The target was quinol monooxygenase YgiN from Actinomycetes, and the starting binder was a nanobody, numbered here sequentially along its chain.

Target: MTLCHPPLTGAEIAIIGQGVIDESRRADLMERLEVLRRIAADEPGTLAWQWYCDLKDPSVLCVYELYSDREALDLHREHVLHLLPGVGECFSTPIAPRRVRPMASRA

Starting nanobody: QVQLVESGGGLVQAGGSLRLSCAASGFTYSNYILYWYRQAPGKEREWVAAIITRSGRTEYADSVKGRFTISRDNAKNTVYLQMNSLKPEDTAVYYCYVFEDEPYWGQGTQVTVSA

Structure prediction before any mutation:
């Protein structure tokens, strides 16, 4: 298999987005992201959970998260509710996430 | 179209109480996280409280724990912030905020706490 996930069912929800890091809080952000990554890693319905730096501007953080369905996303949110505001405080421009799903194939 | 409308702000003496409302409409999904934020003059916007609308699970910033309570009325699609034991440092414009397919902010409601 050349893909990094199981075959998609069409019920998946992905979150893509970007924000600008408050540089004075970068170290704190990295610690907080590691906690979130560990939580995500233990969730069977969280298929991908990754954060990236933009290639041209290292202050820009990009997000990619993939959930097997809405229930999986909702469960992840329950697990991390108490952590999300602290993450948000580490950005000078808040992440503007977009929720997307796999494009429908021709059935 | 998603809309968030705050109300209930006003002027109150220190030690008093206010209840803010955030009426929410137009969301595709019934389960979302609604946040209250506030911004004092010359300060950065700060998180105050959050609620997951389906479960009712809540979280609070340390500065307001024990004094503020966030709750919901699903029949009215309205989230409330009950603010008790108010202090002058609680003076701010209060915003409700939802992450859904993009960020949605209300217009804000002013809370002023006089000494």
């Amino acid at each position: 298999m050349t893909l990094c996930h199981p075959p998609l069912t069409g019920a998946e929800i992905a979150i893509i987005g970007q924000g600008v890091i408050d540089e004075s809080r970068r170290a704190d952000l990295m610690e907080r992201l590691e906690v979130l990554r560990r939580i995500a890693a233990d969730e069977p319905g969280t298929l991908a959970w990754q954060w990236y730096c933009d290639l041209k501007d290292p202050s820009v953080l990009c997000v990619y998260e993939l959930y097997s369905d809405r229930e999986a996303l909702d469960l992840h949110r329950e697990h991390v509710l108490h952590l999300l505001p602290g993450v948000g405080e580490c950005f000078s421009t808040p992440i503007a996430p977009r929720r997307v799903r796999p494009m429908a194939s021709r059935a | 179209q998603v809309q968030l409308v705050e109300s209930g702000g006003g002027l109150v003496q220190a030690g008093g109480s206010l209840r803010l409302s955030c009426a929410a409409s137009g969301f595709t999904y019934s389960n979302y996280i609604l946040y209250w934020y506030r911004q004092a003059p010359g300060k950065e916007r700060e998180w105050v409280a959050a609620i997951i609308t389906r479960s009712g699970r809540t979280e609070y910033a340390d500065s307001v724990k024990g004094r503020f309570t966030i709750s919901r009325d699903n029949a009215k699609n309205t989230v409330y912030l009950q603010m008790n034991s108010l202090k002058p440092e609680d003076t701010a414009v209060y915003y409700c905020y939802v992450f859904e397919d993009e960020p949605y902010w209300g217009q804000g409601t002013q809370v002023t706490v006089s000494a």

No binding was measured for anything described here: the structures and the outcomes alike are computed predictions.

### I33F

The I33F variant was scored against the current lead, here the starting nanobody, and its predicted binding was judged worse. The lead did not change.

Residue 33 sits in CDR1, the nanobody's first binding loop. In the lead, Ile33 lay against Arg77 and Leu81 of the target. The model could not place Phe33 reliably. Phenylalanine is also nonpolar, so bulk is the likelier problem: the larger, flat ring may not have fitted where the smaller side chain did.

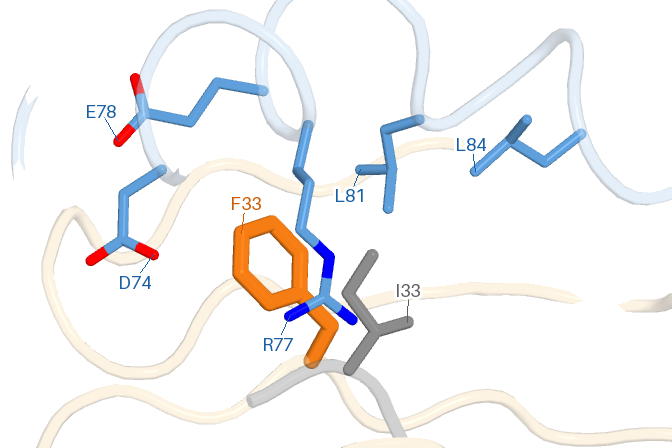
Close-up of I33F near the target's Arg77, Leu81 and Leu84, with the old side chain in gray, the new one in orange and the target's residues in blue. These views use one predicted model apiece and draw its polar contacts as dashes; the description keeps to bonds found in a majority of the models.

### I33L + R57N

With I33L + R57N, the predicted affinity of the nanobody for the target rose, and this variant became the current lead.

Leu33 made only light contact with the target's Arg77, Leu81 and Leu84. In CDR2, Arg57 had used its side chain to hydrogen-bond to the backbone of Glu78 while resting on Leu81; Asn57 kept a hydrogen bond to Glu78. The backbone of the binder's Phe99, in CDR3, also gained a hydrogen bond to Arg77. Asparagine is smaller than arginine and uncharged but still polar, which probably let it keep a link to Glu78. The two mutations were made together, so the gain cannot be assigned to either.

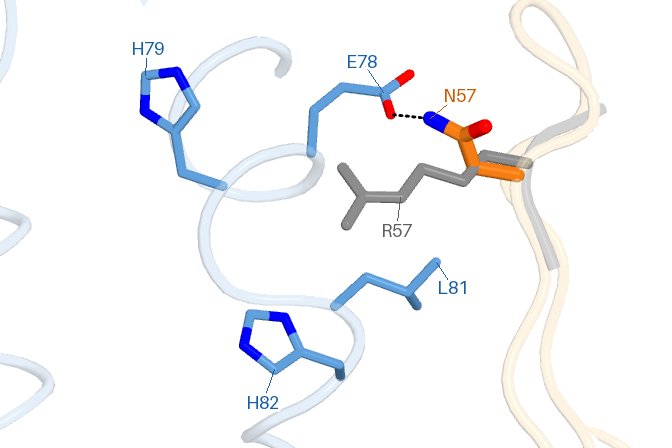
Close-up of R57N beside the target's Glu78, Leu81 and His82.

### Y35L + D101S

With Y35L + D101S, the association of the nanobody with the target seemed, by prediction, to deteriorate greatly. The lead stayed as it was.

Tyr35, at the end of CDR1, had only grazed the target's Leu84, and Asp101, in CDR3, had only grazed Arg98 and Arg99. Neither replacement was placed with confidence. Serine has no charge, so the loss of an acidic group beside two arginines may have contributed, though the pair does not show which mutation did the harm.

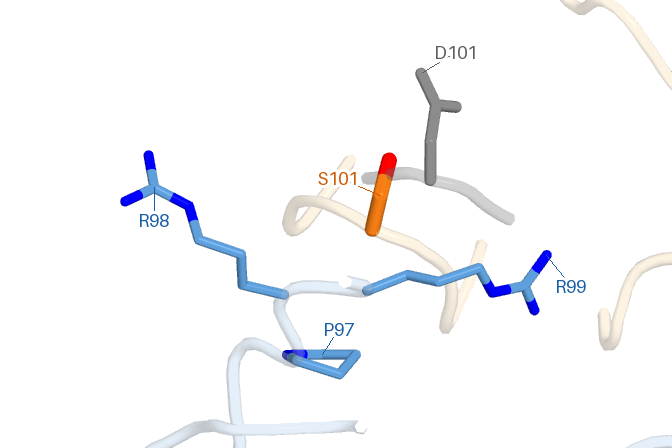
Close-up of D101S near the target's Pro97, Arg98 and Arg99.

### T28P

It was the T28P variant whose binding was assessed next, and that binding was predicted to be stronger than the current lead's. T28P was carried forward.

Residue 28 lies at the start of CDR1. Neither Thr28 nor Pro28 held a steady contact with the target, and no other contact was seen to change. The mutation replaced a polar side chain with a nonpolar ring, but the contacts do not explain why that helped.

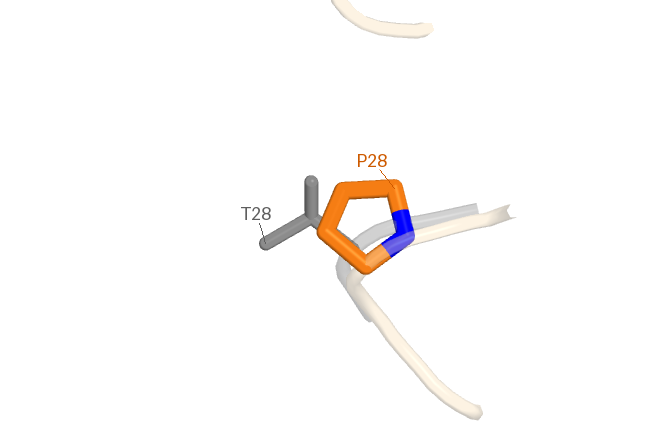
Close-up of T28P, with no target residue close enough to be drawn.

### E59D + E100D

E59D + E100D on the target: a probable impairment, and a large one by prediction. Neither mutation was kept.

In the lead, Glu59 of CDR2 lay against the target's Leu81, His82 and Pro85 and hydrogen-bonded to His82. Glu100 of CDR3 formed salt bridges with Arg70 and Arg77. Neither aspartate could be placed reliably. Aspartate carries the same negative charge on a shorter side chain, so lost reach is a reasonable inference, at one position or both.

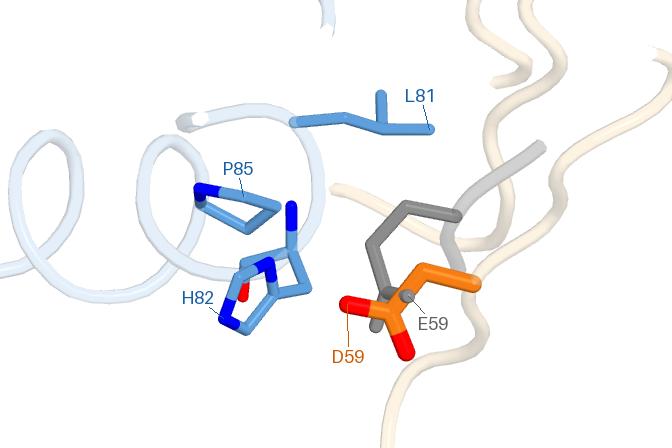
Close-up of E59D beside the target's Leu81, His82 and Pro85.

### S55T

The S55T variant was scored against the current lead, and its predicted binding was judged far worse. Ser55 was retained.

In CDR2, Ser55 hydrogen-bonded to the target's Glu78. Threonine also has a hydroxyl group, yet its position in the model was uncertain. Since the main difference is an added methyl group, there may have been no room for the extra bulk. This mutation was tested alone, so the predicted loss belongs to it.

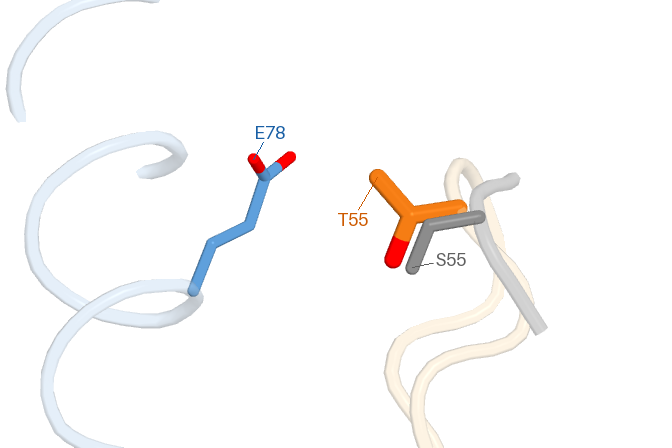
Close-up of S55T beside the target's Glu78.

### D101E + P103D

With D101E + P103D, the predicted affinity of the nanobody for the target rose greatly. Both mutations entered the current lead.

Both positions are in CDR3. Glu101 grazed the target's Arg99, much as Asp101 had. Pro103 had held no steady contact, whereas Asp103 lightly touched Pro97. Elsewhere, Trp47, a framework residue of the nanobody, now rested on Leu84. These direct changes are small for so large a gain. Added negative charge near the target's Arg98 and Arg99 may have helped, but the two mutations were not separated.

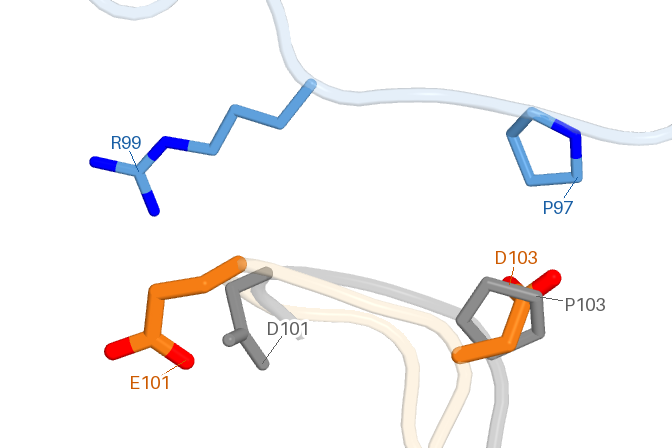
Close-up of D101E + P103D near the target's Pro97 and Arg99.

### R54L + E101D

With R54L + E101D, the association of the nanobody with the target seemed, in the prediction, to deteriorate greatly. The lead was unchanged.

Arg54, in CDR2, had no steady target contact in the lead, and Leu54 had none either. Asp101 grazed Arg99 just as Glu101 had. The visible loss was elsewhere: Trp47 no longer rested on Leu84. Position 101 kept its negative charge, so charge there cannot account for the result, and the contacts do not show which mutation was responsible.

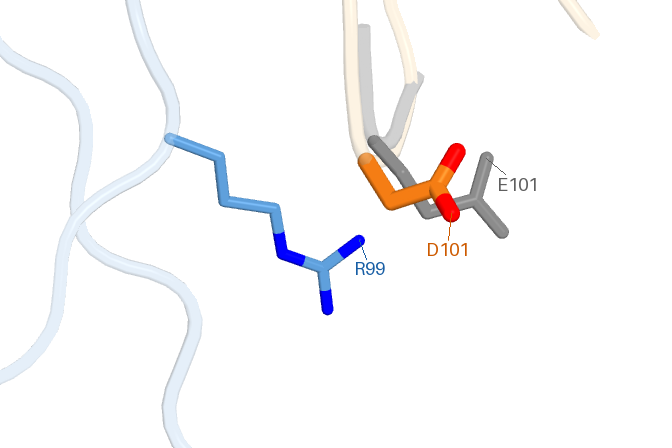
Close-up of E101D beside the target's Arg99.

### Y32F

It was the Y32F variant whose binding was assessed here, and that binding was predicted to be far weaker than the current lead's. Tyr32 stayed.

Tyr32, in CDR1, had made a slight contact with the target's Arg70, and Phe32 made no steady one. The mutation removes only a hydroxyl group, so the polarity of tyrosine seems to matter here. Even so, the loss of so light a contact does not fully explain so large a predicted drop.

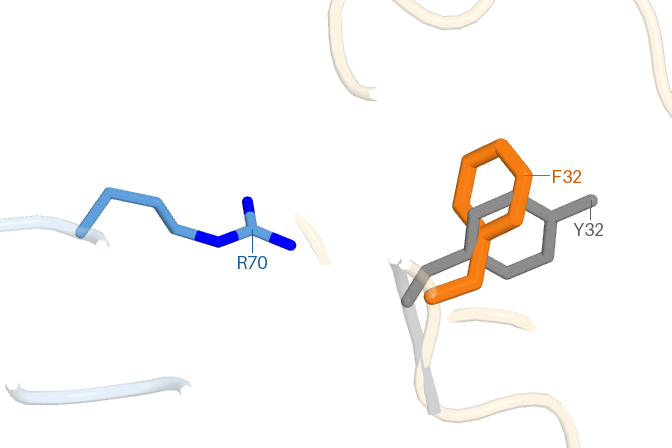
Close-up of Y32F near the target's Arg70.

### L33R + E59I

L33R + E59I on the target: a probable impairment, again predicted to be large. The lead stood.

By this stage Leu33 was resting on the target's Arg77, and Glu59 lay along Leu81, His82 and Pro85. Neither new side chain was placed with confidence. Arg33 would bring a positive charge towards the positively charged Arg77, a likely source of repulsion. Ile59 removed a negative charge at the same time, so the damage cannot be divided between them.

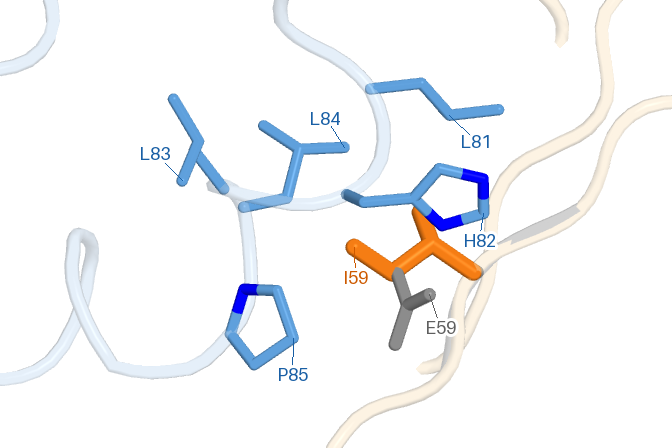
Close-up of E59I, laid onto the earlier design's pose, near the target's Leu81, His82 and Pro85.

### L33N + F99L

The L33N + F99L variant was scored against the current lead, and its predicted binding was judged far worse. Neither mutation was carried forward.

Leu33 had rested on the target's Arg77. Phe99 had covered Ile15, Pro97, Arg98 and Arg99, while its backbone hydrogen-bonded to Arg77. The model settled on no reliable position for Asn33 or Leu99. Both changes probably cost nonpolar contact, since asparagine is polar and leucine lacks the broad aromatic ring of phenylalanine.

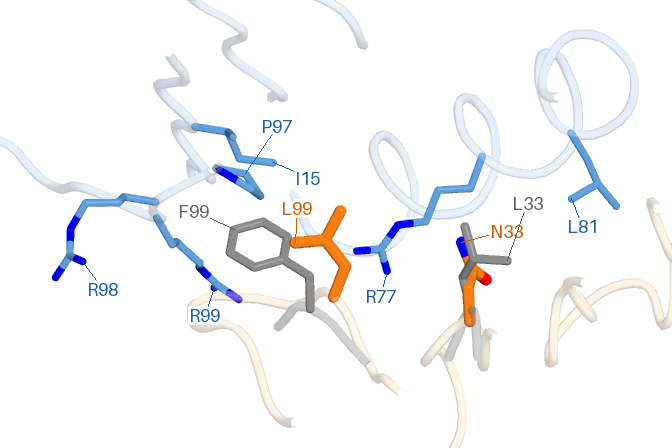
Close-up of L33N + F99L, laid onto the earlier design's pose, near the target's Ile15, Arg77, Pro97, Arg98 and Arg99.

### N31K + E100H

With N31K + E100H, the predicted affinity of the nanobody for the target fell greatly. The lead was retained.

Asn31, in CDR1, had hydrogen-bonded to the target's Asp74, and its backbone to Arg70. Glu100 had held its salt bridges with Arg70 and Arg77. Neither Lys31 nor His100 was placed reliably. Histidine cannot supply glutamate's negative charge, so those salt bridges were probably lost; the separate effect of N31K remains unknown.

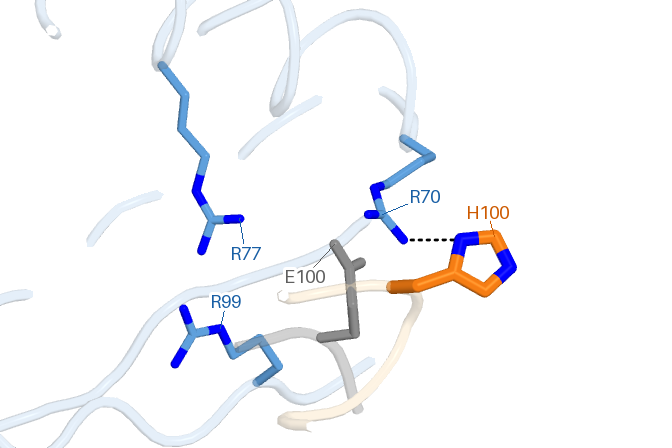
Close-up of E100H near the target's Arg70, Arg77 and Arg99.

### Y29F + E100Q

With Y29F + E100Q, the association of the nanobody with the target seemed, by prediction, to deteriorate greatly. The lead did not change.

Tyr29, in CDR1, had lain against the target's Arg70, which Glu100 also engaged along with Arg77. Both replacements were left without a dependable position. Glutamine is close to glutamate in size but uncharged, which suggests that size alone could not preserve the role of Glu100. Phe29 had lost tyrosine's hydroxyl group and may have added to the harm.

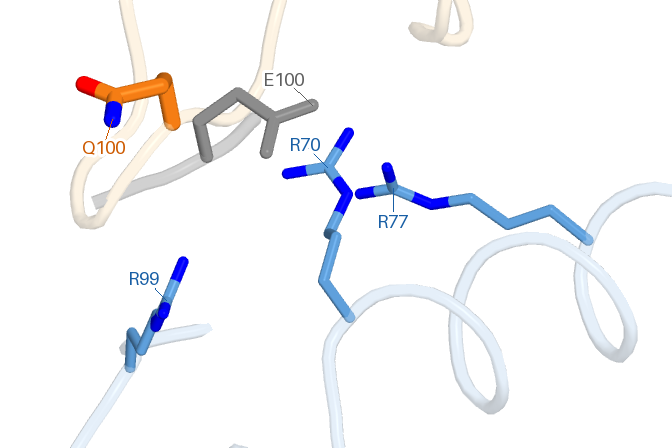
Close-up of E100Q, laid onto the earlier design's pose, near the target's Arg70, Arg77 and Arg99.

### Y32F + D103F

It was the Y32F + D103F variant whose binding was assessed here, and that binding was predicted to be far weaker than the current lead's. Tyr32 and Asp103 remained.

This time Phe32 kept the slight contact with the target's Arg70. Phe103 lay more fully against Ala96 and Pro97 than Asp103 had, but Trp47 lost its contact with Leu84. The extra nonpolar contact evidently did not compensate in the prediction. Y32F alone had already been predicted far worse, so the share due to D103F is unclear.

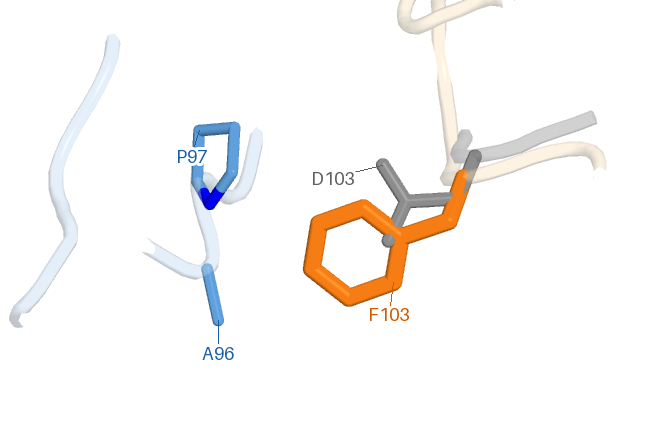
Close-up of D103F beside the target's Ala96 and Pro97.

### Y29Q + E59M

Y29Q + E59M on the target: a probable impairment, predicted to be large. The lead held.

Tyr29 had rested on the target's Arg70, and Glu59 on Leu81, His82 and Pro85. The model gave neither Gln29 nor Met59 a trustworthy position. Glutamine lacks an aromatic ring and methionine lacks a charge, so either loss could have contributed.

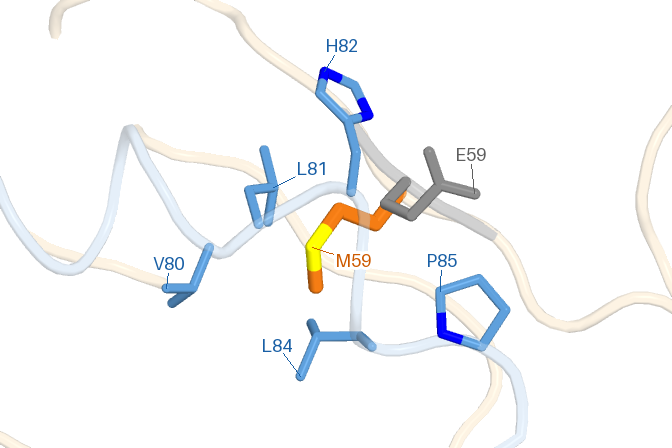
Close-up of E59M, laid onto the earlier design's pose, near the target's Leu81, His82 and Pro85.

### Y29E + F99L

The Y29E + F99L variant was scored against the current lead, and its predicted binding was judged far worse. Neither mutation was adopted.

Glu29 still lay against the target's Arg70. Leu99 kept the backbone hydrogen bond to Arg77 and its contact with Pro97, but no longer covered Ile15, Arg98 or Arg99. The smaller, non-aromatic side chain probably gave up useful surface there, although Y29E may also have done harm.

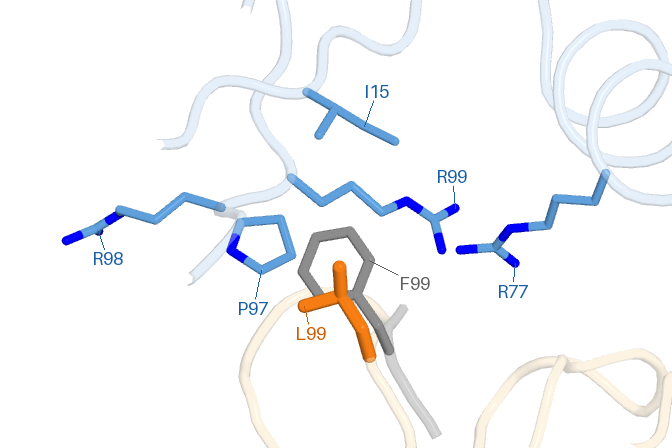
Close-up of F99L near the target's Ile15, Arg77, Pro97, Arg98 and Arg99.

### The final lead

The best design overall was the D101E + P103D variant, which also carried T28P, I33L and R57N. Its binding was predicted to be far stronger than that of the starting nanobody.

Final nanobody: QVQLVESGGGLVQAGGSLRLSCAASGFPYSNYLLYWYRQAPGKEREWVAAIITRSGNTEYADSVKGRFTISRDNAKNTVYLQMNSLKPEDTAVYYCYVFEEEDYWGQGTQVTVSA

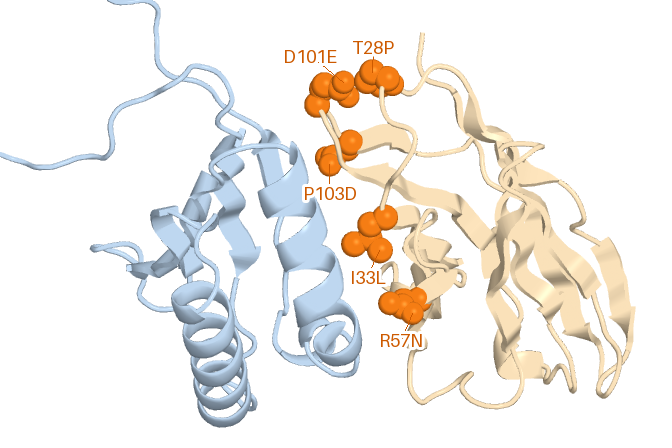
The whole final complex, with the target in pale blue, the nanobody in pale orange and the side chains that differ from the start as orange spheres.

### What this target wants from a binder

The predictions favor a nanobody that answers the target's arginines with acidic and aromatic side chains. Glu100 bridged Arg70 and Arg77, and aspartate, histidine and glutamine all appeared there in far worse variants. Each came with a second mutation, so the case for a long, negatively charged side chain is strong but not isolated. Phe99 covered Ile15, Pro97, Arg98 and Arg99; leucine failed there twice, also in pairs.

In CDR1, the predictions favor tyrosine at 29 and 32, though only Y32F was tested alone. Position 33 suits a nonpolar side chain of modest size: leucine belonged to an improved pair, while phenylalanine alone was worse. Asn31 is best kept for its hydrogen bonds, with the caution that its only replacement was tested in a pair.

In CDR2, Ser55 and Asn57 both hydrogen-bonded to Glu78, and even the small enlargement to threonine at 55 was predicted to be costly. Glu59 is worth keeping against Leu81, His82 and Pro85, since aspartate, isoleucine and methionine all accompanied large losses.

Acidic residues at 101 and 103 are favored as a pair, with glutamate at 101. Proline at 28 helped for reasons the contacts do not reveal. The things to avoid are extra bulk at 33 or 55, positive charge facing Arg77, and the loss of negative charge at 100.